The surface that this nanobody covers is largely helical, a patch of nonpolar side chains bordered by loops and by several lysines and arginines. It belongs to a NadR/Ttd14 AAA domain-containing protein from Clostridia. Every structure and binding effect described here is inferred by computation, and none has been measured.

Target sequence: MGGRRCQTVAHPITQHKFHALPGCRRGFLFFELQRFRKVQPKKRLKGGDLNLRIAITGTHGVGKTTLAQALSEKLGLPLISEQARLVAEEMGIKTCEELLRNPKLAREFQERVLEEQIKAQLAHPQGFVSDRCTLDCIAYWNLYLGDGFDAGRYFYKARLHAFRGLDAVVYVPPDVLSNSDGFRLSGNHAEVDACIRREVGLLRECSGERVLYLLEGVGPGERLAAVLEFVRSKNFLTGS

Starting nanobody: EVQLVESGGGLVQAGGSLRLSCVASGITIEFDLLAWYRQPPGNERDWVATIKLEYTVYADSVKGRFTVSRDNAKNTLYLQMNSLEPEDTATYYCWDDDYDIWGQGTLVTVSS

In silico complex, binder last:
Amino acid sequence: MGGRRCQTVAHPITQHKFHALPGCRRGFLFFELQRFRKVQPKKRLKGGDLNLRIAITGTHGVGKTTLAQALSEKLGLPLISEQARLVAEEMGIKTCEELLRNPKLAREFQERVLEEQIKAQLAHPQGFVSDRCTLDCIAYWNLYLGDGFDAGRYFYKARLHAFRGLDAVVYVPPDVLSNSDGFRLSGNHAEVDACIRREVGLLRECSGERVLYLLEGVGPGERLAAVLEFVRSKNFLTGS
Amino acid sequence: EVQLVESGGGLVQAGGSLRLSCVASGITIEFDLLAWYRQPPGNERDWVATIKLEYTVYADSVKGRFTVSRDNAKNTLYLQMNSLEPEDTATYYCWDDDYDIWGQGTLVTVSS
């Protein structure tokens, strides 16, 4: 029952249909990416306040929550907790297997998770550290639902709120897997990771390399320092 | 020239209502993250509400009393403020995240 491949083609922003358009893969995606591009980099607020919206993305079990918590503390920014766990608790869903067995439940769950993630990000327009972002929602929709239901509409919405709603995204690779997160499947790391890598690749194409940091080759104990250095170097470069 | 211009502020009694407008020129705001902030006298600027596409979120202090909306045809952001309290007295600013621009503000004074 494994996951389907992640879709690489974005639907047009003005269309209600979310199916991929034939024969327009590279050109169509380019037009969609241009619509997602931020107009200009943000500046720090006067008085030294950090105005940064940064999200940590990656497959389950890679240590994102610990990194997000530490980063939130060091930057003095509010933390957006992983919404999937909160929504699962509210809906009484105990395991990912429940979602795999019931596509209608999985759709309702994933719609709720995306909505709550969007609302949480919008509630902190001045800055935040997020444990996952709307791009992670795409990977798990693909795992549970593939291209079923309104996948294209879901992916478009998720991409819009990441590509034009985040200043930076940190990708955590599955170099060292931690304990199961209790809700997500202990397997499927590679399938989810492949989808997340595709989505952050699209982000890089849309927003440039300066908004994406890949923590590849960085050991777990060095990740916080590496991300802090990335944040400092980005602020320095945008100030030049 | 890109700019945001607020209007609709004024003096109102507690329990009253006002609608603020923020007209954008030189840009199209339909897909932008837009927010209202307010700065009470002698205090820091506080977040009030955010709108992006169909999503709206509010600070707890105004939830249920204030409504943010956008009219794309008029390229205008609104803040409907109901059940106003003296603590709502502030200069209200609109902000467009995508362009990182602010309006000049409109003063709202709520008397007891």
């Amino acid at each position: 029952m494994g996951g389907r491949r992640c879709q690489t083609v974005a639907h047009p922003i003005t269309q209600h249909k979310f199916h991929a358009l034939p024969g327009c893969r590279r050109g169509f995606l380019f037009f969609e990416l241009q619509r997602f591009r931020k107009v200009q980099p943000k500046k720090r607020l006067k008085g030294g306040d950090l105005n940064l919206r940064i999200a940590i993305t990656g497959t389950h079990g890679v240590g994102k929550t610990t990194l997000a918590q530490a980063l939130s503390e060091k930057l003095g920014l509010p933390l957006i907790s992983e919404q999937a766990r909160l929504v699962a608790e509210e809906m009484g869903i105990k395991t990912c297997e429940e979602l795999l067995r019931n596509p209608k439940l999985a759709r309702e769950f994933q719609e709720r998770v995306l909505e709550e993630q969007i609302k949480a990000q919008l509630a902190h327009p001045q800055g935040f550290v997020s444990d996952r972002c709307t791009l992670d929602c795409i990977a798990y929709w693909n795992l549970y639902l593939g291209d079923g239901f309104d996948a294209g509409r879901y992916f478009y919405k998720a991409r819009l709120h990441a590509f034009r709603g985040l200043d930076a995204v940190v990708y955590v690779p599955p170099d060292v897997l931690s304990n199961s997160d209790g809700f997500r499947l202990s397997g499927n790391h590679a399938e989810v990771d492949a989808c997340i890598r595709r989505e952050v690749g699209l982000l890089r194409e849309c927003s440039g390399e300066r908004v994406l940091y890949l923590l590849e080759g960085v050991g777990p104990g060095e990740r916080l320092a590496a991300v802090l250095e990335f944040v400092r170097s980005k602020n320095f470069l945008t100030g030049s | 020239e890109v700019q945001l211009v607020e209007s609709g502020g004024g003096l109102v009694q507690a329990g009253g209502s006002l609608r603020l407008s923020c007209v954008a020129s030189g840009i199209t705001i339909e897909f932008d993250l837009l927010a209202w902030y307010r700065q009470p006298p002698g205090n820091e600027r506080d977040w009030v509400a955010t709108i992006k596409l169909e999503y709206t979120v509010y600070a707890d202090s105004v939830k249920g009393r204030f409504t943010v909306s956008r009219d794309n045809a008029k390229n205008t952001l609104y803040l409907q403020m109901n059940s106003l309290e003296p603590e709502d007295t502030a200069t209200y600013y609109c902000w467009d995240d995508d362009y990182d621009i602010w309006g000049q503000g409109t003063l709202v004074t709520v008397s007891s």

Residues are numbered sequentially along each chain, without an antibody numbering scheme. At the start, the binder's Leu33, Thr50, Lys52, Tyr55 and Val57 gather around target Leu122, while its Trp47 and Trp95 rest on target Pro125. Each variant carries replacements in the binder and is compared with its parent, the best design up to that point.

The first variant combines Leu33Phe in CDR1 with Asp97Arg in CDR3. In the parent, the leucine touches target Leu122, and the aspartate forms salt bridges with target Lys42 and Arg53. The change seems to hurt predicted binding badly, and the parent stays. The phenylalanine reaches target Leu122 and Pro125. The arginine pairs with target Asp167 and hydrogen-bonds to the backbone of Asn51 and Pro125, but lies against the like-charged Arg53. Crowding by the ring or repulsion between the arginines could be responsible.

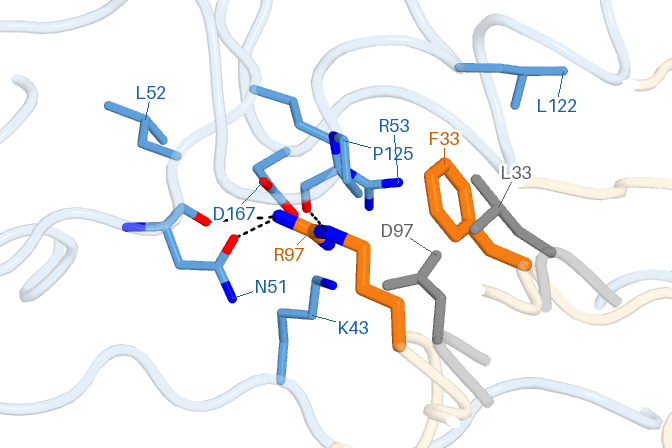
Leu33Phe and Asp97Arg near target Arg53, Leu122, Pro125 and Asp167, with old side chains in gray, new ones in orange and target residues in blue. Throughout, dashed lines are the polar contacts of just the one model drawn; the description keeps to bonds found in a majority of the models.

Tyr55His and Asp98Glu come next. The CDR2 tyrosine lies against target Ile118, Leu122, Lys157 and His161 and hydrogen-bonds to that lysine, while the CDR3 aspartate pairs with target Arg164. The computed result is weaker binding, so neither replacement is kept. The glutamate preserves the salt bridge. The histidine gains a hydrogen bond to target Glu115 but loses Leu122 and His161, which suggests that a smaller, more polar ring covers these helices less well.

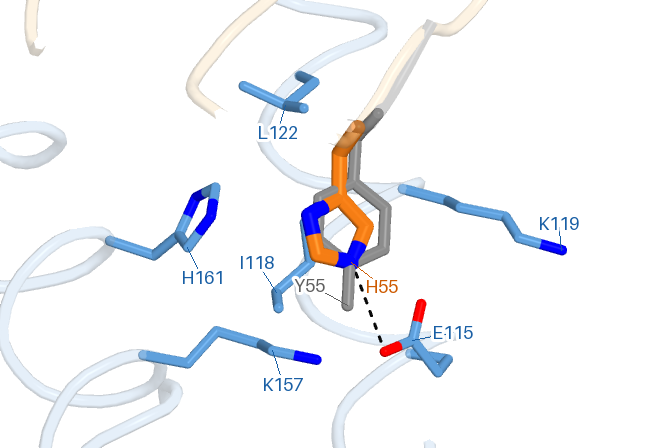
Tyr55His among target Glu115, Ile118, Leu122, Lys157 and His161.

Leu33Asp puts a charge in place of the leucine on target Leu122, and Asp98Ile takes away the charge facing target Arg164. Set against the parent, this variant is predicted to bind far more weakly, and it is dropped. No reliable binding geometry emerges. On chemical grounds, both a carboxylate beside nonpolar surface and the loss of a salt bridge could be costly.

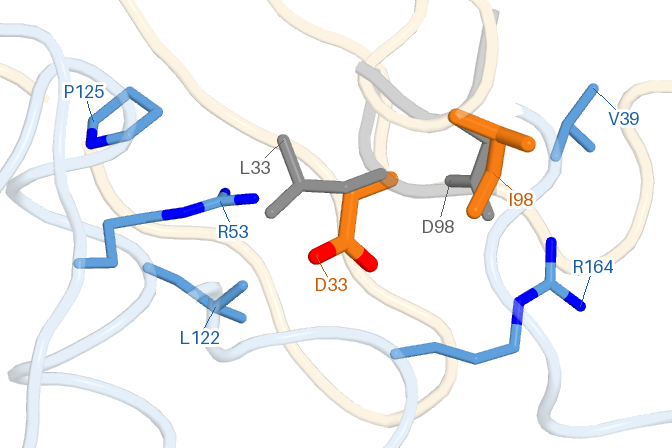
Leu33Asp and Asp98Ile laid onto the earlier design's pose, near target Leu122, Pro125 and Arg164.

Another variant pairs Thr50Tyr with Trp95Ile. The CDR2 threonine touches target Leu122 and hydrogen-bonds to its backbone, and the CDR3 tryptophan lies on target Pro125. The variant shows greatly reduced binding in the model, and the parent stands. The binder cannot be placed with confidence, so new contacts are unknown. Tyrosine may be too long for the threonine's close approach, and isoleucine lacks the flat face that tryptophan offers a proline ring.

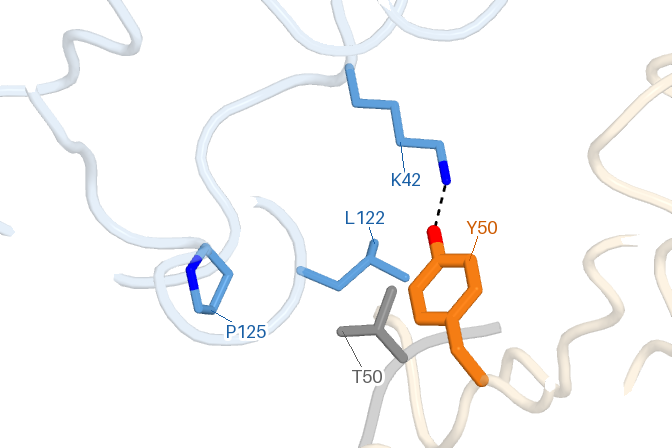
Thr50Tyr with target Lys42, Leu122 and Pro125.

Asp32Tyr and Lys52Leu both sit near target Arg164. The CDR1 aspartate forms a salt bridge with it, while the CDR2 lysine brings a positive charge close to it and touches target Leu122 and His161. Given these replacements, the model expects improved binding, and the variant becomes the parent. The tyrosine now lies against target Arg164 and the leucine against His161. Relief of charge repulsion is a plausible reason, although the aromatic contact may also contribute.

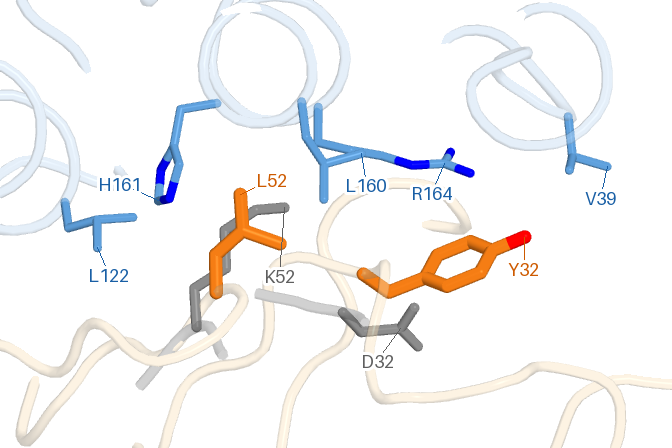
Asp32Tyr and Lys52Leu near target Leu122, Leu160, His161 and Arg164.

Asp100Asn, made alone, neutralizes a CDR3 residue that only grazes target Lys43. The change seems to help predicted binding and is carried forward. The asparagine has no stable partner, but the binder shifts, bringing its Leu52 onto target Arg164 and its Tyr99 away from target Val39. Contacts at the replaced position do not explain the gain, which may be indirect.

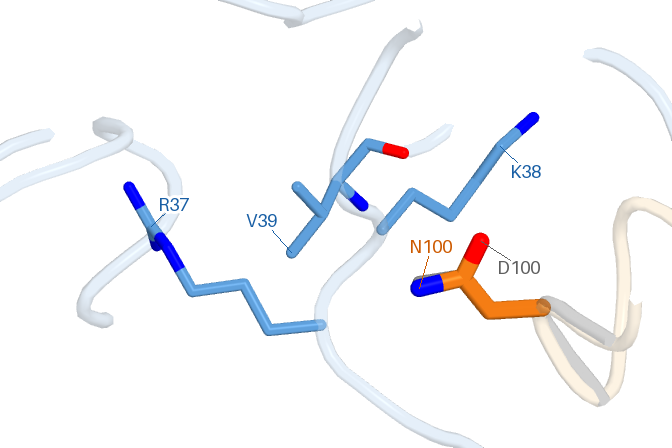
Asp100Asn near target Arg37, Lys38 and Val39, with the earlier binder laid onto the new pose.

Tyr32Asn is now combined with Asp97Arg. In this parent, the tyrosine touches target Arg164 and the aspartate pairs with target Arg53. The computation gives tighter binding, and both replacements pass into the new parent. The asparagine hardly reaches target Arg164. The arginine lies along target Leu50 and Arg53, despite the latter's charge, and again bonds to Asp167 and the backbone of Asn51 and Pro125. As the binder resettles, its Tyr55 gains a hydrogen bond to target Glu115, and its Glu54 loses a salt bridge to target Lys157.

Arginine can donate several hydrogen bonds at once, which may outweigh the nearby positive charge. It makes the same bonds in the first variant, so the loss there may reflect Leu33Phe or the different parent. Neither variant isolates its effect.

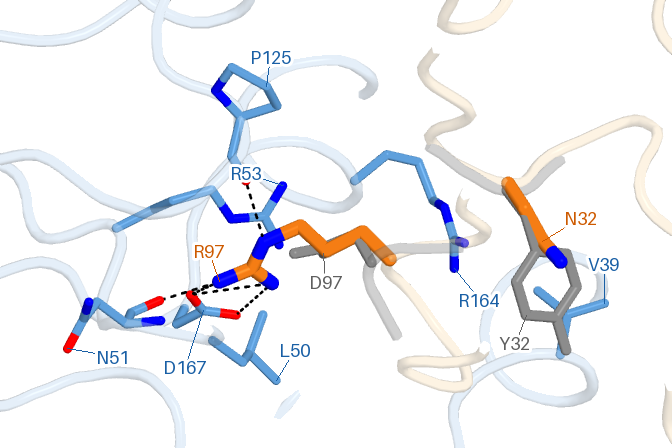
Tyr32Asn and Asp97Arg near target Asn51, Arg53, Pro125, Arg164 and Asp167, with the earlier binder laid onto the new pose.

Arg97Trp replaces that arginine, and Tyr55Lys accompanies it, replacing the ring that contacts target Glu115, Ile118, Lys157 and His161. Compared with the parent, the variant is expected to bind far more weakly, and it is set aside. The model finds no dependable placement for it. Tryptophan cannot form the salt bridge to target Asp167, and lysine would bring a like charge toward target Lys157, so two parts of the interface may suffer together.

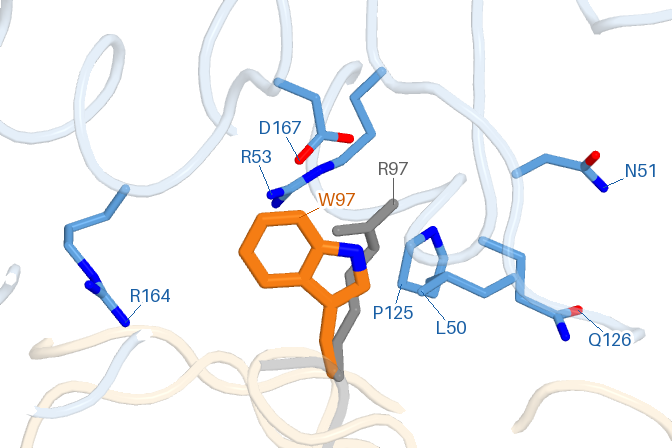
Arg97Trp laid onto the earlier design's pose, among target Leu50, Asn51, Arg53, Pro125 and Asp167.

Leu33Trp enlarges a side chain that now touches target Pro125, while Asp98Gly removes the one paired with target Arg164. The variant shows reduced binding in the prediction and is not retained. The tryptophan reaches target Arg53, Leu122 and Gly165, and the glycine makes no lasting contact. The binder moves, and its Tyr37 and Trp95 lose their packing against target Gln126. The large ring may displace its neighbors, or the missing salt bridge and a more flexible CDR3 may be the cost.

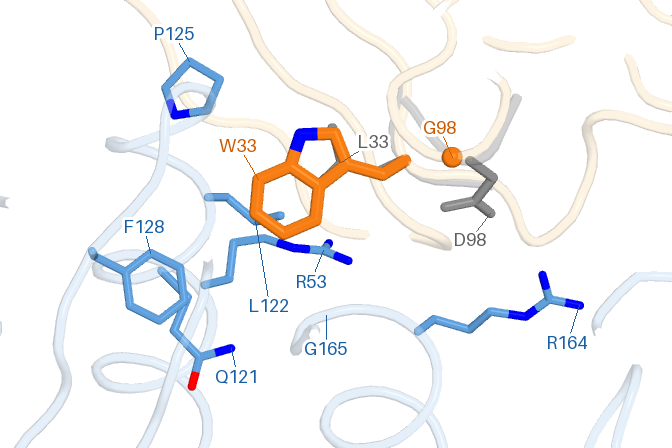
Leu33Trp and Asp98Gly near target Arg53, Leu122, Arg164 and Gly165, with the earlier binder laid onto the new pose.

Val57Leu and Asn100Phe both add nonpolar bulk. The CDR2 valine sits on target Lys119 and Leu122, and the asparagine by now touches target Leu50. With this pair, the model expects sharply diminished binding, so the parent stays. The leucine adds target Ala123, and the phenylalanine meets target Arg44 and Asn51. However, the binder's framework loses packing, Tyr37 from target Gln126 and Trp47 from target Ala123 and Pro125. The new contacts probably come at the expense of more valuable ones.

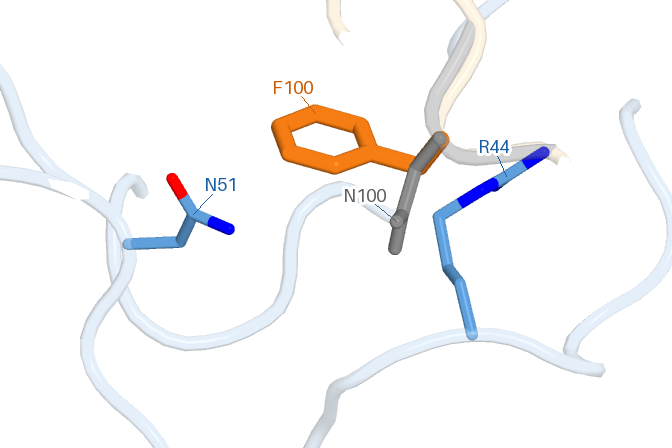
Asn100Phe with target Arg44 and Asn51, the earlier binder laid onto the new pose.

Val57Met alone replaces the same valine on target Lys119 and Leu122. The change seems to do little to predicted binding, and valine is kept. Methionine also extends to target Ala123, while binder Tyr55 loses its hydrogen bond to target Glu115. The position appears to have room for a longer, flexible side chain, without a net benefit.

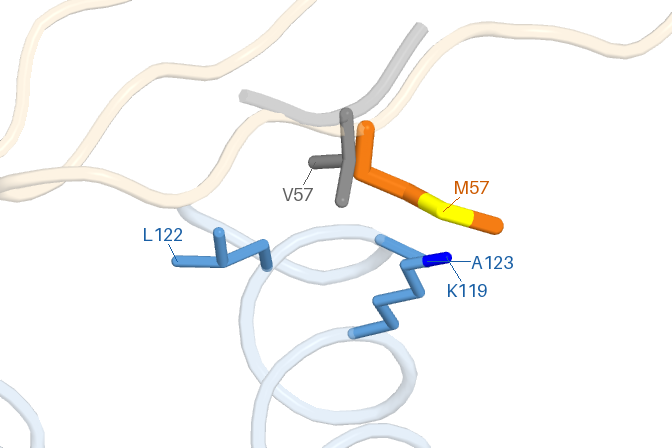
Val57Met beside target Lys119, Leu122 and Ala123.

Asp98Ser and Tyr99Arg alter adjacent CDR3 residues, the first paired with target Arg164 and the second without a regular partner. Computed binding is essentially unaltered, and the parent remains. The serine only brushes target Arg164, and the new arginine puts a like charge near it. In a shifted pose, binder Glu54 gains salt bridges to target Arg153 and Lys157, while some other CDR2 contacts lapse. Those bridges may compensate for the one removed.

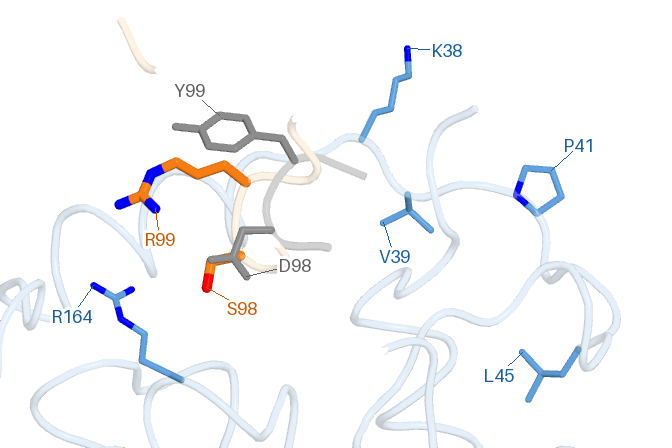
Asp98Ser and Tyr99Arg near target Val39, Pro41, Leu45 and Arg164.

Thr50Trp and Tyr55Trp place two indole rings in CDR2. The threonine hydrogen-bonds to the backbone of target Leu122, and the tyrosine to target Glu115 and Lys157. Relative to the parent, the variant is predicted to bind far more weakly, and it is discarded. Its position on the target is uncertain. Both variants with a large aromatic at binder position 50 behave this way, which suggests limited space there, though each carries a second replacement.

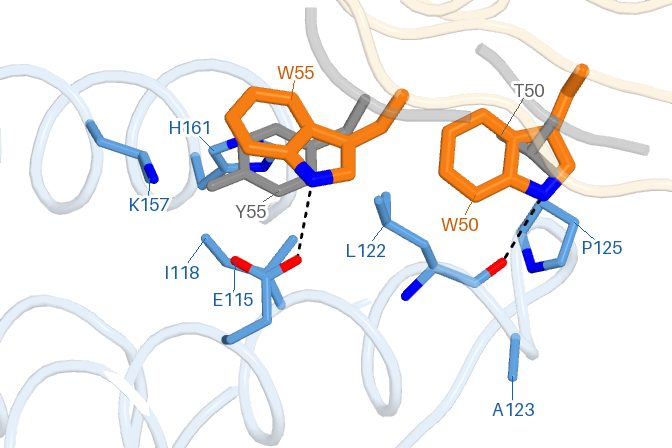
Thr50Trp and Tyr55Trp among target Glu115, Ile118, Leu122, Pro125 and Lys157.

Glu30Tyr changes a CDR1 residue with no consistent target contact, and Trp95Ser changes one that spans target Leu50, Pro125 and Gln126. The variant shows much reduced binding in the model, leaving the parent in place. The binder shifts, and neither new side chain holds a contact. Loss of the broad tryptophan surface is the likelier cause, in keeping with the earlier variant containing Trp95Ile.

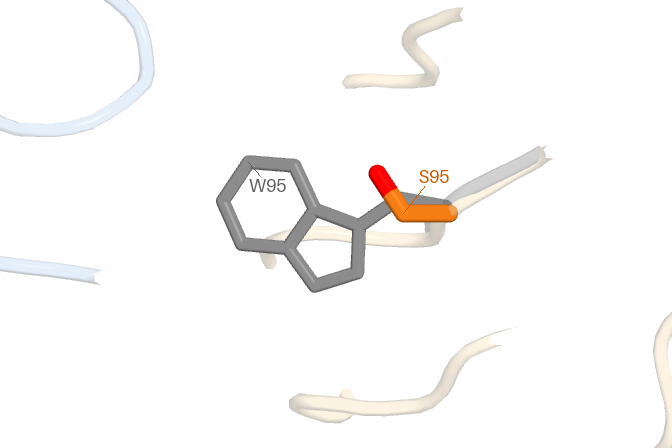
Trp95Ser with the earlier binder laid onto the new pose and no target residue close enough to be drawn.

Leu33Asn makes the residue on target Pro125 polar, and Tyr99Asp adds a charge at a position with no settled partner. Given these two, the model expects diminished binding, and neither is adopted. The asparagine only skims target Arg53, Leu122 and Arg164, and the aspartate stays unengaged. The pose changes, and binder Leu53 leaves target His161. Since asparagine is close to leucine in size, nonpolar character may matter at position 33, although the aspartate could share the blame.

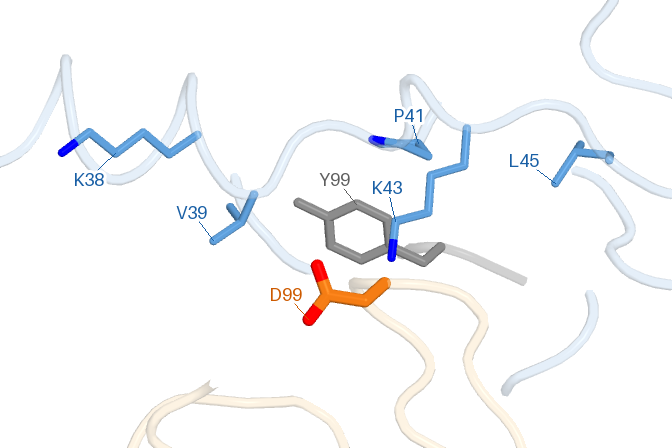
Tyr99Asp near target Lys38, Val39, Pro41, Lys43 and Leu45.

Tyr99Val, on its own, shortens that same unengaged tyrosine. The change seems to leave predicted binding about where it is, and the parent is retained. The valine makes only glancing contact with target Pro41, suggesting that this position contributes little in the current pose.

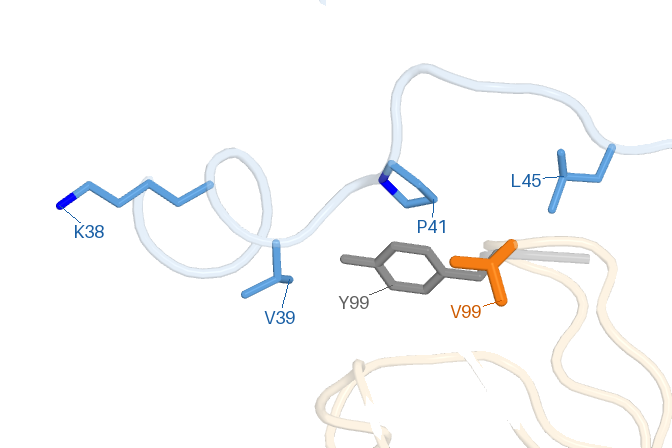
Tyr99Val near target Lys38, Val39, Pro41 and Leu45.

The best design overall is therefore the seventh variant, which differs from the start by Asp32Asn, Lys52Leu, Asp97Arg and Asp100Asn. It is predicted to bind far better than the starting nanobody, and its interface is modelled with confidence.

Final nanobody: EVQLVESGGGLVQAGGSLRLSCVASGITIEFNLLAWYRQPPGNERDWVATILLEYTVYADSVKGRFTVSRDNAKNTLYLQMNSLEPEDTATYYCWDRDYNIWGQGTLVTVSS

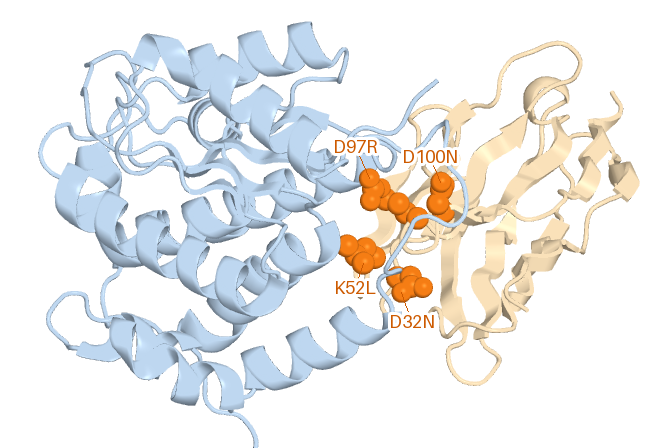
The whole final complex, with the target in pale blue, the binder in pale orange and the side chains that differ from the start as orange spheres.

Against this target, the predictions favor a closely fitted, mostly nonpolar center over Leu122 and Pro125. The binder supplies it with a small hydrogen-bonding Thr50, medium-sized aliphatic residues at 33, 52 and 57, and the broad rings of Trp47 and Trp95, supported by Tyr37 on target Gln126. To one side, binder Tyr55 offers the target's helices both a ring for packing and hydrogen bonds to Glu115 and Lys157. To the other, binder Arg97 reaches target Asp167 and the nearby loop backbone. Neutral asparagine is preferred to aspartate at binder position 100. The salt bridge from binder Asp98 to target Arg164 appears dispensable when other contacts compensate, and position 99 is tolerant.

The predictions argue against large aromatics at binder positions 33, 50 and 100, polar residues at 33, a lysine at 52 beside target Arg164, and the replacement of Tyr55 or Trp95. Most of these cautions rest on paired replacements and remain inferences. In general, an added contact is worth having only when it does not cost the packing that the framework and the other loops already provide.